Designing a nanobody against a Novosphingobium response regulator

The target is a response regulator receiver protein from Novosphingobium, and the sequence used here may be just one domain of it.

Target sequence: MERTTPTVLVIDDVAEIVEELLTLLSLREISATGAHSLDGAIGALENAPQIRVIACDVRLGKESGFDICDRIRTHPRLKARNFAYIFISGDPMRLNQASHLPKHSILTKPVEPRALIELLREKLDAMRTIG

The binding site is mostly helical, with a short stretch of strand and a few loop residues. Our binder is a nanobody, whose framework carries the loops CDR1, CDR2 and CDR3.

Starting nanobody: QVQLVESGGGLVQAGGSLRLSCAASGYTDSIAAMGWFRQAPGKEREGVAAMRLKDGRPLYADSVKGRFTISRDKGKNTVYLQMDSLKPEDTATYYCAALIPDSPSYFKWHWGQGTQVTVSS

Computed backbone of the complex, before any changes:
Amino acid sequence: MERTTPTVLVIDDVAEIVEELLTLLSLREISATGAHSLDGAIGALENAPQIRVIACDVRLGKESGFDICDRIRTHPRLKARNFAYIFISGDPMRLNQASHLPKHSILTKPVEPRALIELLREKLDAMRTIG
Amino acid sequence: QVQLVESGGGLVQAGGSLRLSCAASGYTDSIAAMGWFRQAPGKEREGVAAMRLKDGRPLYADSVKGRFTISRDKGKNTVYLQMDSLKPEDTATYYCAALIPDSPSYFKWHWGQGTQVTVSS
Repeated sequence: MERTTPTVLVIDDVAEIVEELLTLLSLREISATGAHSLDGAIGALENAPQIRVIACDVRLGKESGFDICDRIRTHPRLKARNFAYIFISGDPMRLNQASHLPKHSILTKPVEPRALIELLREKLDAMRTIG
Repeated sequence: QVQLVESGGGLVQAGGSLRLSCAASGYTDSIAAMGWFRQAPGKEREGVAAMRLKDGRPLYADSVKGRFTISRDKGKNTVYLQMDSLKPEDTATYYCAALIPDSPSYFKWHWGQGTQVTVSS
């Protein structure tokens, strides 16, 4: 039985990276889930309505992590949700492809875990509604 | 299916110690990490300690570092939480948790039923 509501989704095609990040985030008061493909990411988003921040490796095997944005935009239910995006890239030249994407942040590899955690907290705070 | 069974909770005076145990059984080959979470009344559940089973290195929340020790039996899916120098603010329900790929699509934590730890002043 799941007793936490994730607010962050981590996407990387290397399962061991996802495992490491989820373990670390659980101890830093960031509730997260993970996926290793775009299909898996969509499934995770459908199952976790409180996710507000997506941290995604740009390269997901043969797929581009940037495609998550189009998948969400065209999805019948996810298109109504708002997300903050963090893209993680090892190739600065691929960053030029981000000009048509929604507002996002970019982290260049190698990524220090503390830098990712700080950016995640910043995005989560910015997504909170002050009523 | 994975079953998680916690034991070792109870009532203890501040400054005392308790040792929690968690045994995983069933389909355990896919467990990537095991750990402990806790929830006090009126608060959100928080991570306490965890370790990836692949490398066995422990990780701790700042609030328990130096007082709690996570360990495991090598070759078994059993983890322990040694809790020393307990404080009243450690009072909570403690849950064993396992990080398991729920499908080829994503990962999520699976929880035990919880065991109560109460620290009196």

On the target, one helix presents acidic E16, E19 and E20 alongside L22, T23, S26 and L27. The strand includes T33, G34 and A35, and another helix supplies D39, G40, G43, A44 and N47. Numbering is sequential along each chain, without an antibody scheme. All structures here are predicted, and every verdict on binding is computed from their interfaces rather than measured. Each variant is made from the best design so far, the baseline, and compared with it.

Problem: How does the nanobody fare with A32K+F107L, in CDR1 and CDR3?

Solution: The calculation favors the pair, which becomes the baseline. Binder K32 lies against target E19 as alanine did, and its positive charge may suit this acidic helix, although no salt bridge appears. Binder L107 gives up the ring's contacts with target A15, V18 and H36, but touches E19, L22 and G34 and keeps the backbone hydrogen bonds to T33 and G34. Binder R45 also ceases to sit near the like charge of target R3. We cannot credit either mutation alone.

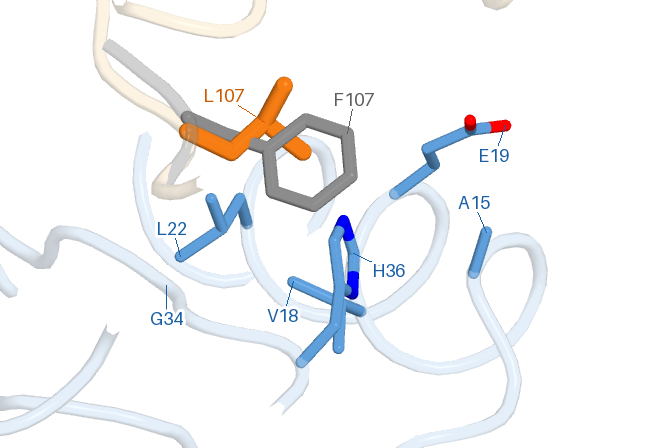
F107L, with the old side chain in gray, the new one in orange, and target A15, V18, E19, L22, G34 and H36 in blue. Here and below, any dashes link polar atoms that lie close in one sampled model; the text counts only contacts that most of the models share.

Problem: What does L99Y do in CDR3?

Solution: It is strongly disfavored. Binder L99 rests on target L22, a natural hydrophobic pairing, whereas the tyrosine variant cannot be placed reliably on the target. A larger ring with a polar tip may fit this spot poorly.

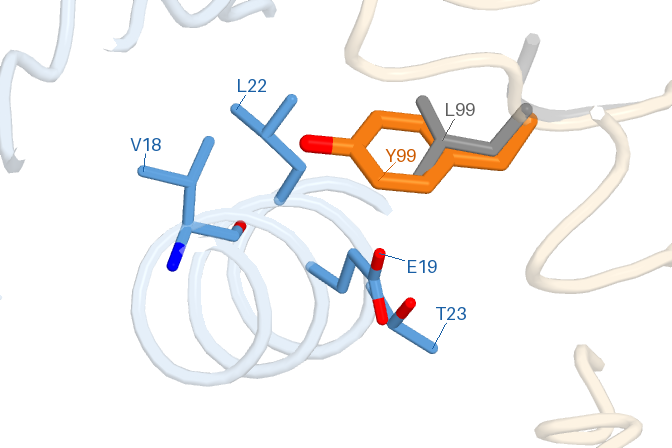
L99Y laid onto the baseline pose, beside target V18, E19, L22 and T23.

Problem: And the same substitution in CDR2, L59Y?

Solution: The calculation weighs heavily against it. In the baseline, binder L59 meets target L27, but with tyrosine no convincing complex emerges. We can infer that this leucine pairing also prefers a compact aliphatic side chain.

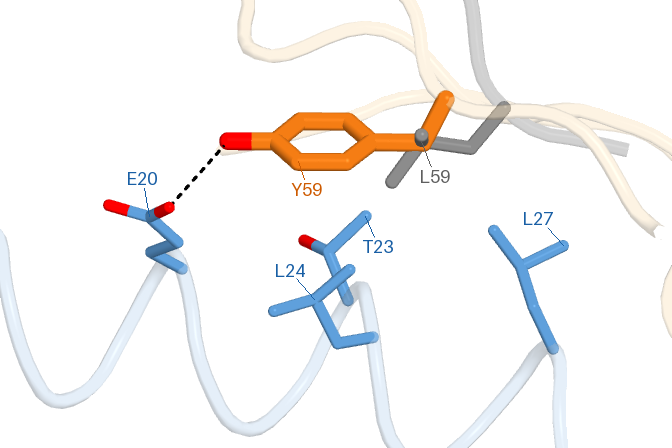
L59Y near target E20, T23, L24 and L27.

Problem: What comes of K54R+W109M, in CDR2 and CDR3?

Solution: This variant is disfavored by a wide margin. Binder K54 normally forms a salt bridge with target E16, and binder W109 covers target S26; the variant's position is uncertain. Since arginine keeps the charge, losing the broad tryptophan ring is a tempting explanation, but the two effects are not separated.

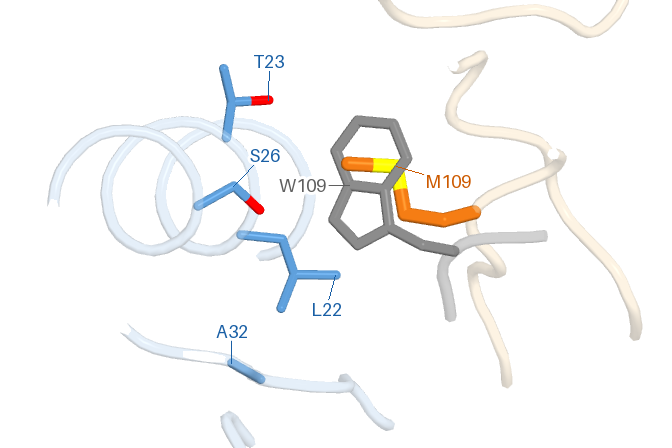
W109M with target L22, T23, S26 and A32.

Problem: Where does the CDR3 mutation L107Q leave us?

Solution: The calculation strongly disfavors it. Leucine contacts target E19, L22 and G34, while glutamine yields no dependable binding mode. Its backbone could in principle make the same hydrogen bonds, so the likely trouble is a polar amide against a partly hydrophobic surface.

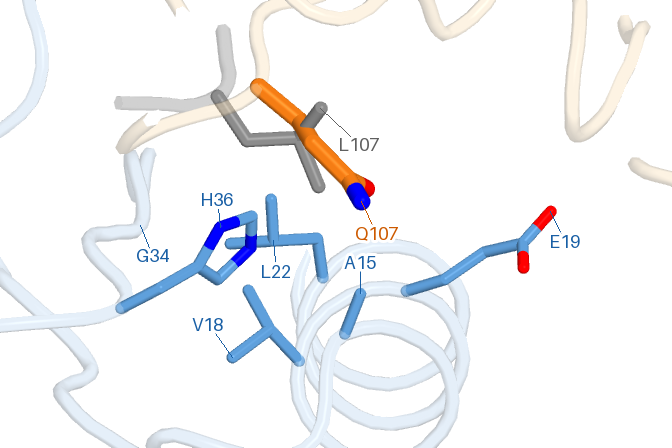
L107Q among target A15, V18, E19, L22, G34 and H36.

Problem: How about L99W+Y106Q, both in CDR3?

Solution: Together they are heavily disfavored, and the prediction settles on no clear arrangement. In the baseline, binder L99 meets target L22, while binder Y106 lies across target A35, G43, A44 and N47 and hydrogen bonds to N47. Tryptophan may repeat the difficulty of tyrosine at 99, and glutamine offers no flat ring at 106. Either could be enough.

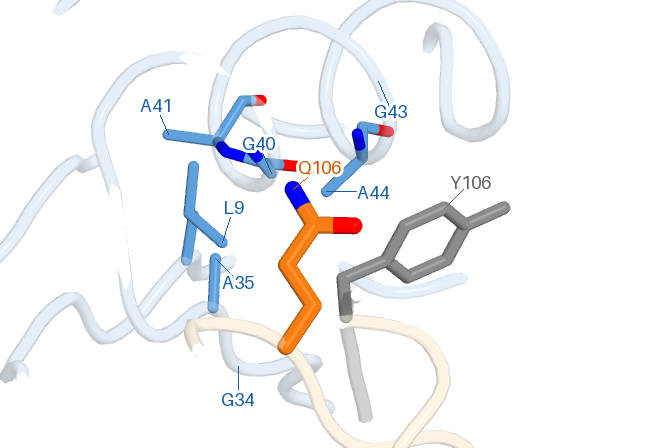
Y106Q superimposed on the baseline pose, near target A35, G40, G43 and A44.

Problem: What happens when the CDR3 neighbors change together, as Y106N+L107R?

Solution: The variant is sharply disfavored. Tyrosine's fit against target G43 and A44 and leucine's against L22 give way to a complex too uncertain to interpret. Plausibly, a short amide and a long charged chain are poor substitutes for their nonpolar surfaces.

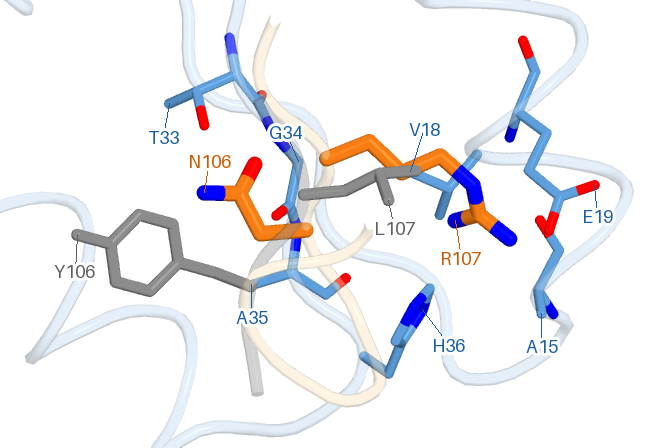
Y106N+L107R laid onto the baseline pose, with target V18, E19, T33, G34, A35 and H36.

Problem: What would you expect from S105G+L107I in the same loop?

Solution: This pair is favored by the calculation and joins K32 in the baseline. Glycine, like serine, only grazes target A35, H36 and G40. Isoleucine keeps the backbone bonds to target T33 and G34 and still rests on G34, but leaves E19 and L22, while binder L99 picks up E19. Glycine's flexibility or isoleucine's preference for an extended backbone may help the loop lie along the target strand.

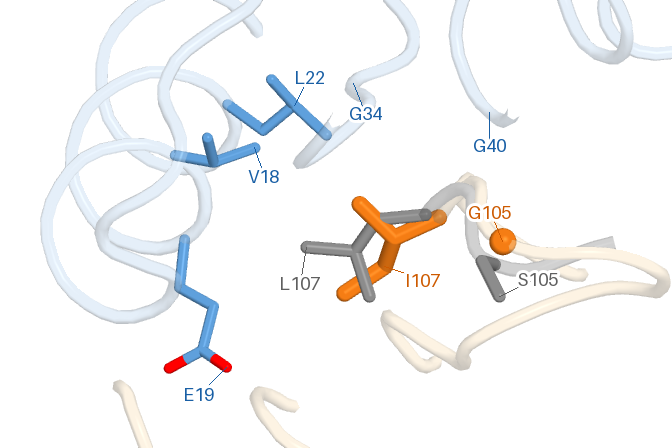
S105G+L107I beside target V18, E19, L22, G34 and G40.

Problem: How does I107L+K108H, again in CDR3, compare?

Solution: It is strongly disfavored. Leucine regains target E19 and L22, but the backbone bonds to T33 and G34 disappear. Binder K108 brushed target T33, whereas histidine finds no lasting partner. The lost strand pairing may explain the result, though leucine made those bonds in an earlier baseline and so does not inherently prevent them.

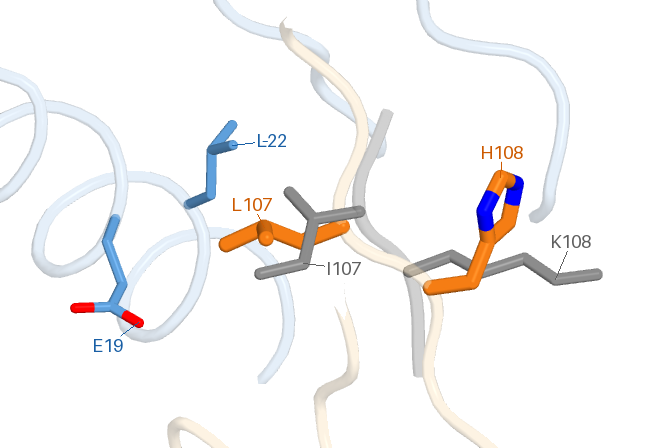
I107L+K108H near target E19 and L22, with the old binder laid onto the new pose.

Problem: What if the second mutation lies in CDR2, giving R57T+I107L?

Solution: Again the calculation disfavors it greatly. Binder R57 has no persistent target contact, binder I107 holds the target strand, and the variant has no trustworthy placement. Two setbacks sharing I107L suggest that this baseline prefers isoleucine, but neither isolates it.

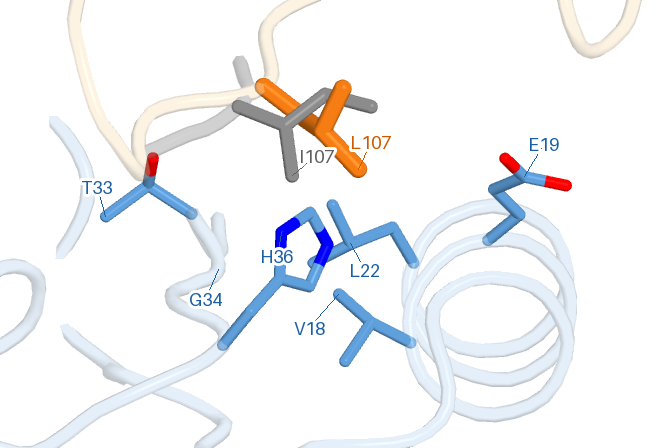
I107L with target V18, E19, L22, T33, G34 and H36.

Problem: What is the effect of P58T+K108H, in CDR2 and CDR3?

Solution: The pair is heavily disfavored. Binder position 58 has no steady partner before or after, while H108 now presses against target R3 and T33. Binder L4 and I100 reach target M1, and binder W109 hydrogen bonds to the backbone of target L22, although binder R52 loses target E20. These contacts do not explain the drop, and they remind us that touching more of the target need not improve a design.

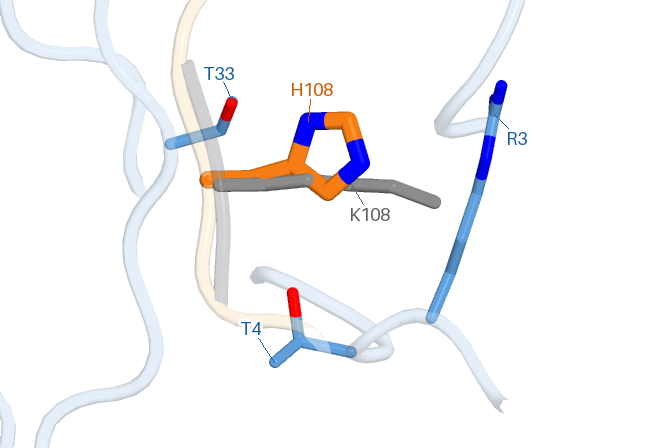
K108H beside target R3, T4 and T33.

Problem: What follows from removing a hydroxyl in CDR3 with Y106F?

Solution: The calculation is essentially indifferent, and the baseline keeps tyrosine. Phenylalanine loses the hydrogen bond to target N47 and the contact with A35, yet still covers G43, A44 and N47. The ring appears to matter more than its hydroxyl, perhaps because the small glycine and alanine let it lie close to the helix.

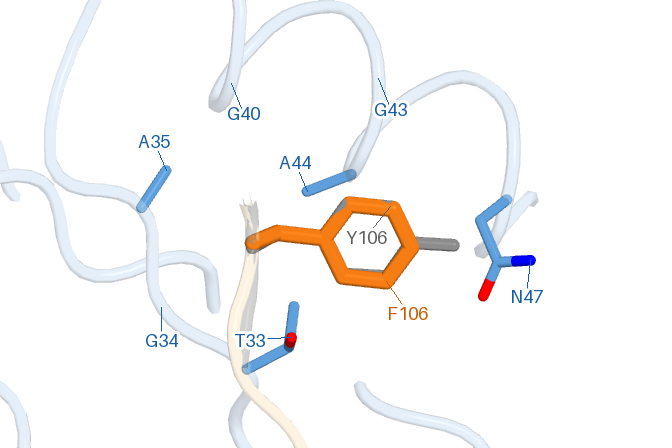
Y106F near target A35, G40, G43, A44 and N47.

Problem: How does CDR3 respond to P104G?

Solution: The calculation favors this mutation, and we carry it forward. Proline skims target G40, and glycine skims D39, G40 and G43. With contacts so light, the benefit may come from freeing the backbone of proline's constraint.

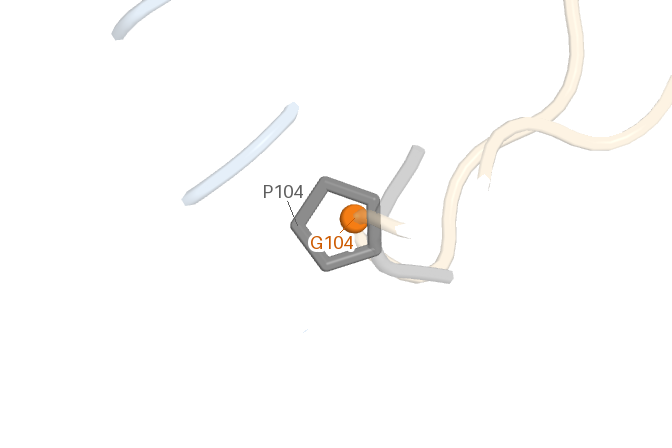
P104G, with no target residue close enough to be drawn.

Problem: What about I107A, a few residues along the loop?

Solution: Alanine is disfavored by a large margin. Isoleucine sits on target G34 and bonds through its backbone to T33 and G34, but the variant gives no reliable complex. Alanine has the same backbone groups, so side chain bulk or branching probably helps hold them in place.

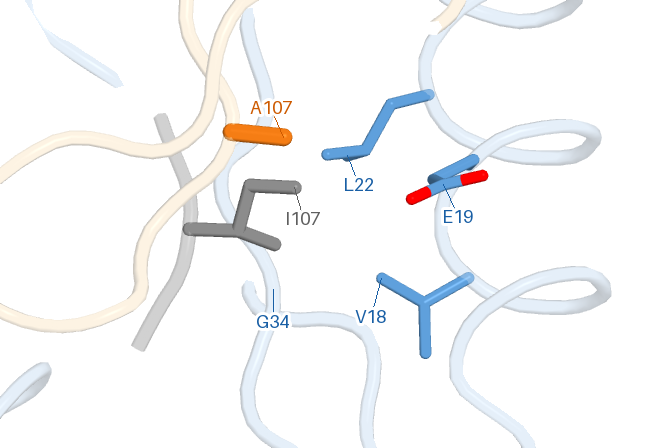
I107A beside target V18, E19, L22 and G34.

Problem: Where does L99G+G104H, both in CDR3, come out?

Solution: It is strongly disfavored, with no clear docking arrangement. Glycine removes the binder side chain that touches target E19 and L22, while histidine adds bulk where the loop passes target D39, G40 and G43. Lost packing, crowding or both could be responsible.

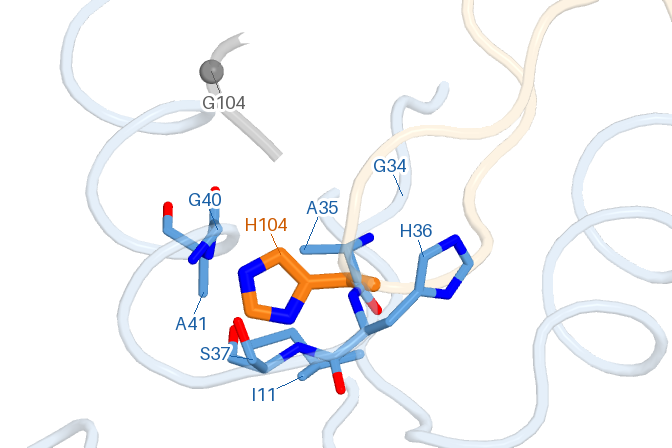
G104H overlaid on the baseline pose, near target G34, A35, H36, S37 and G40.

Problem: What do we get from K32L+G105S, in CDR1 and CDR3?

Solution: The calculation comes down hard against it. Binder L32 still touches target E19, and S105 remains as lightly engaged as glycine. Binder R52 gains a salt bridge to target E16, binder I107 shifts its packing from target G34 to L22 and H36, and binder L99 loses E19. This mixed picture gives no clear cause, though losing a positive charge beside the acidic helix and restricting the loop are both candidates.

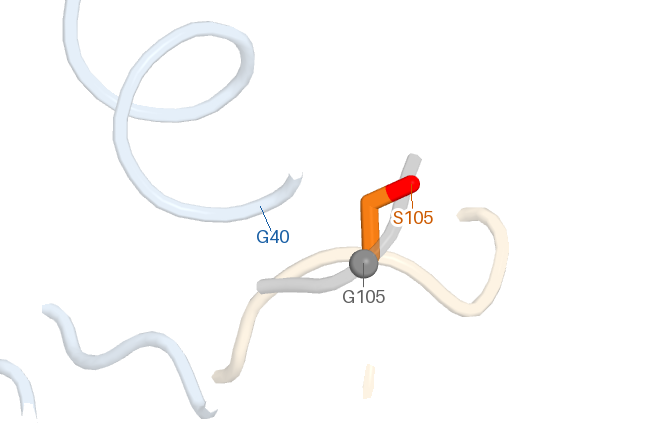
G105S next to target G40.

Problem: How does K54R+G105S, in CDR2 and CDR3, turn out?

Solution: It is disfavored. Arginine keeps lysine's packing and salt bridge with target E16 and adds a bridge to E19. Serine grazes target A35 and G40, but no longer H36. The extra bridge does not secure a better result. G105S, shared with the previous variant, is a reasonable suspect, but it is not tested alone.

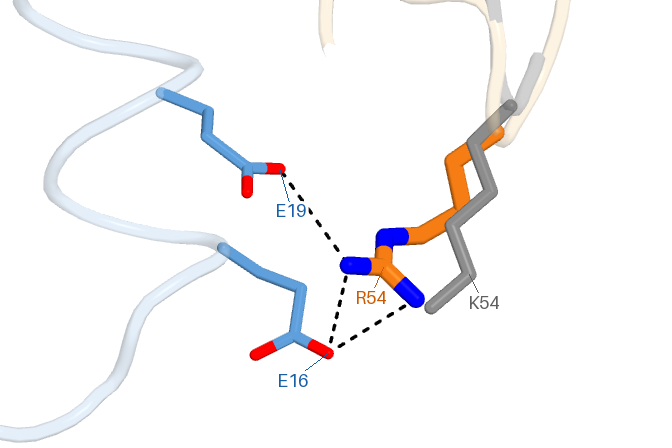
K54R with target E16 and E19.

Problem: What is the verdict on G104L+I107T in CDR3?

Solution: The calculation disfavors the pair, so the baseline stands. Leucine retains only a faint contact with target G40. Threonine preserves the backbone bonds to target T33 and G34 and leans on L22 instead of G34. Its branching resembles isoleucine's and may sustain the strand pairing, while its polarity or the loss of glycine at 104 could account for the cost.

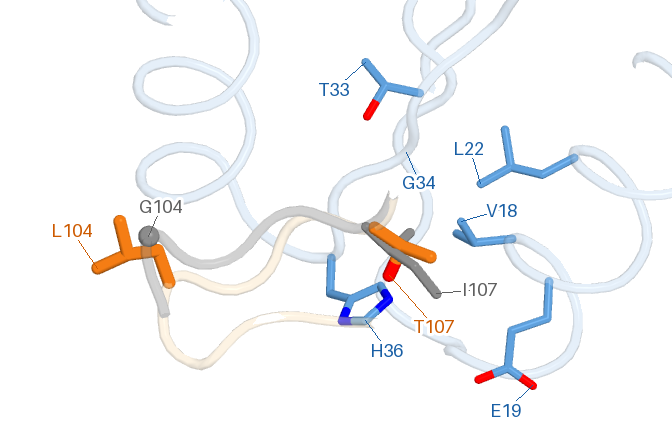
G104L+I107T with target V18, E19, L22, T33, G34 and H36.

The best design overall carries A32K+P104G+S105G+F107I. The calculation favors it greatly over the starting nanobody and predicts its interface with confidence.

Final nanobody: QVQLVESGGGLVQAGGSLRLSCAASGYTDSIKAMGWFRQAPGKEREGVAAMRLKDGRPLYADSVKGRFTISRDKGKNTVYLQMDSLKPEDTATYYCAALIPDSGGYIKWHWGQGTQVTVSS

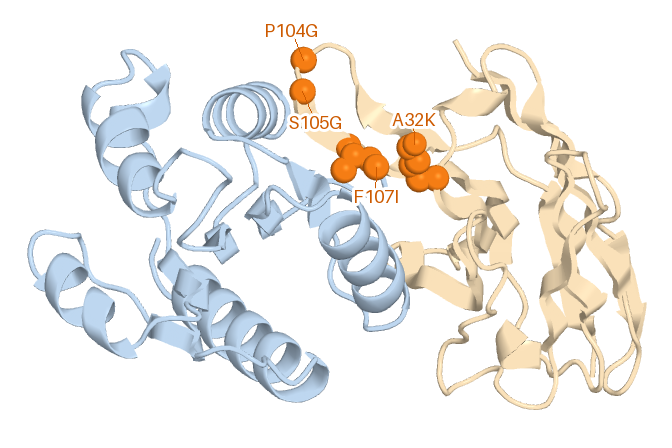
The final complex, with the target in pale blue, the binder in pale orange and the side chains that differ from the start as orange spheres.

So what does this target want from a binder? The predictions favor a CDR3 whose backbone pairs with target T33 and G34 through a substantial hydrophobic residue at 107, with isoleucine in the best design. Beside it they favor an aromatic ring at 106, tyrosine or phenylalanine, over target G43, A44 and N47. Glycine is preferred at binder 104 and probably at 105, where the evidence comes only from paired mutations.

Along the target's acidic helix, the predictions favor binder leucines at 99 and 59, against target L22 and L27 respectively. The best design also places binder K32 by target E19, K54 by E16 and W109 over S26, although their individual contributions are not isolated.

The calculation argues against tyrosine at binder 59 or 99 and against glutamine or alanine at 107. Less directly, it discourages bulky residues at 104 and polar amides at 106. Extra contacts or salt bridges alone do not assure better predicted binding, which seems to depend more on keeping the strand pairing and the close hydrophobic fit around it.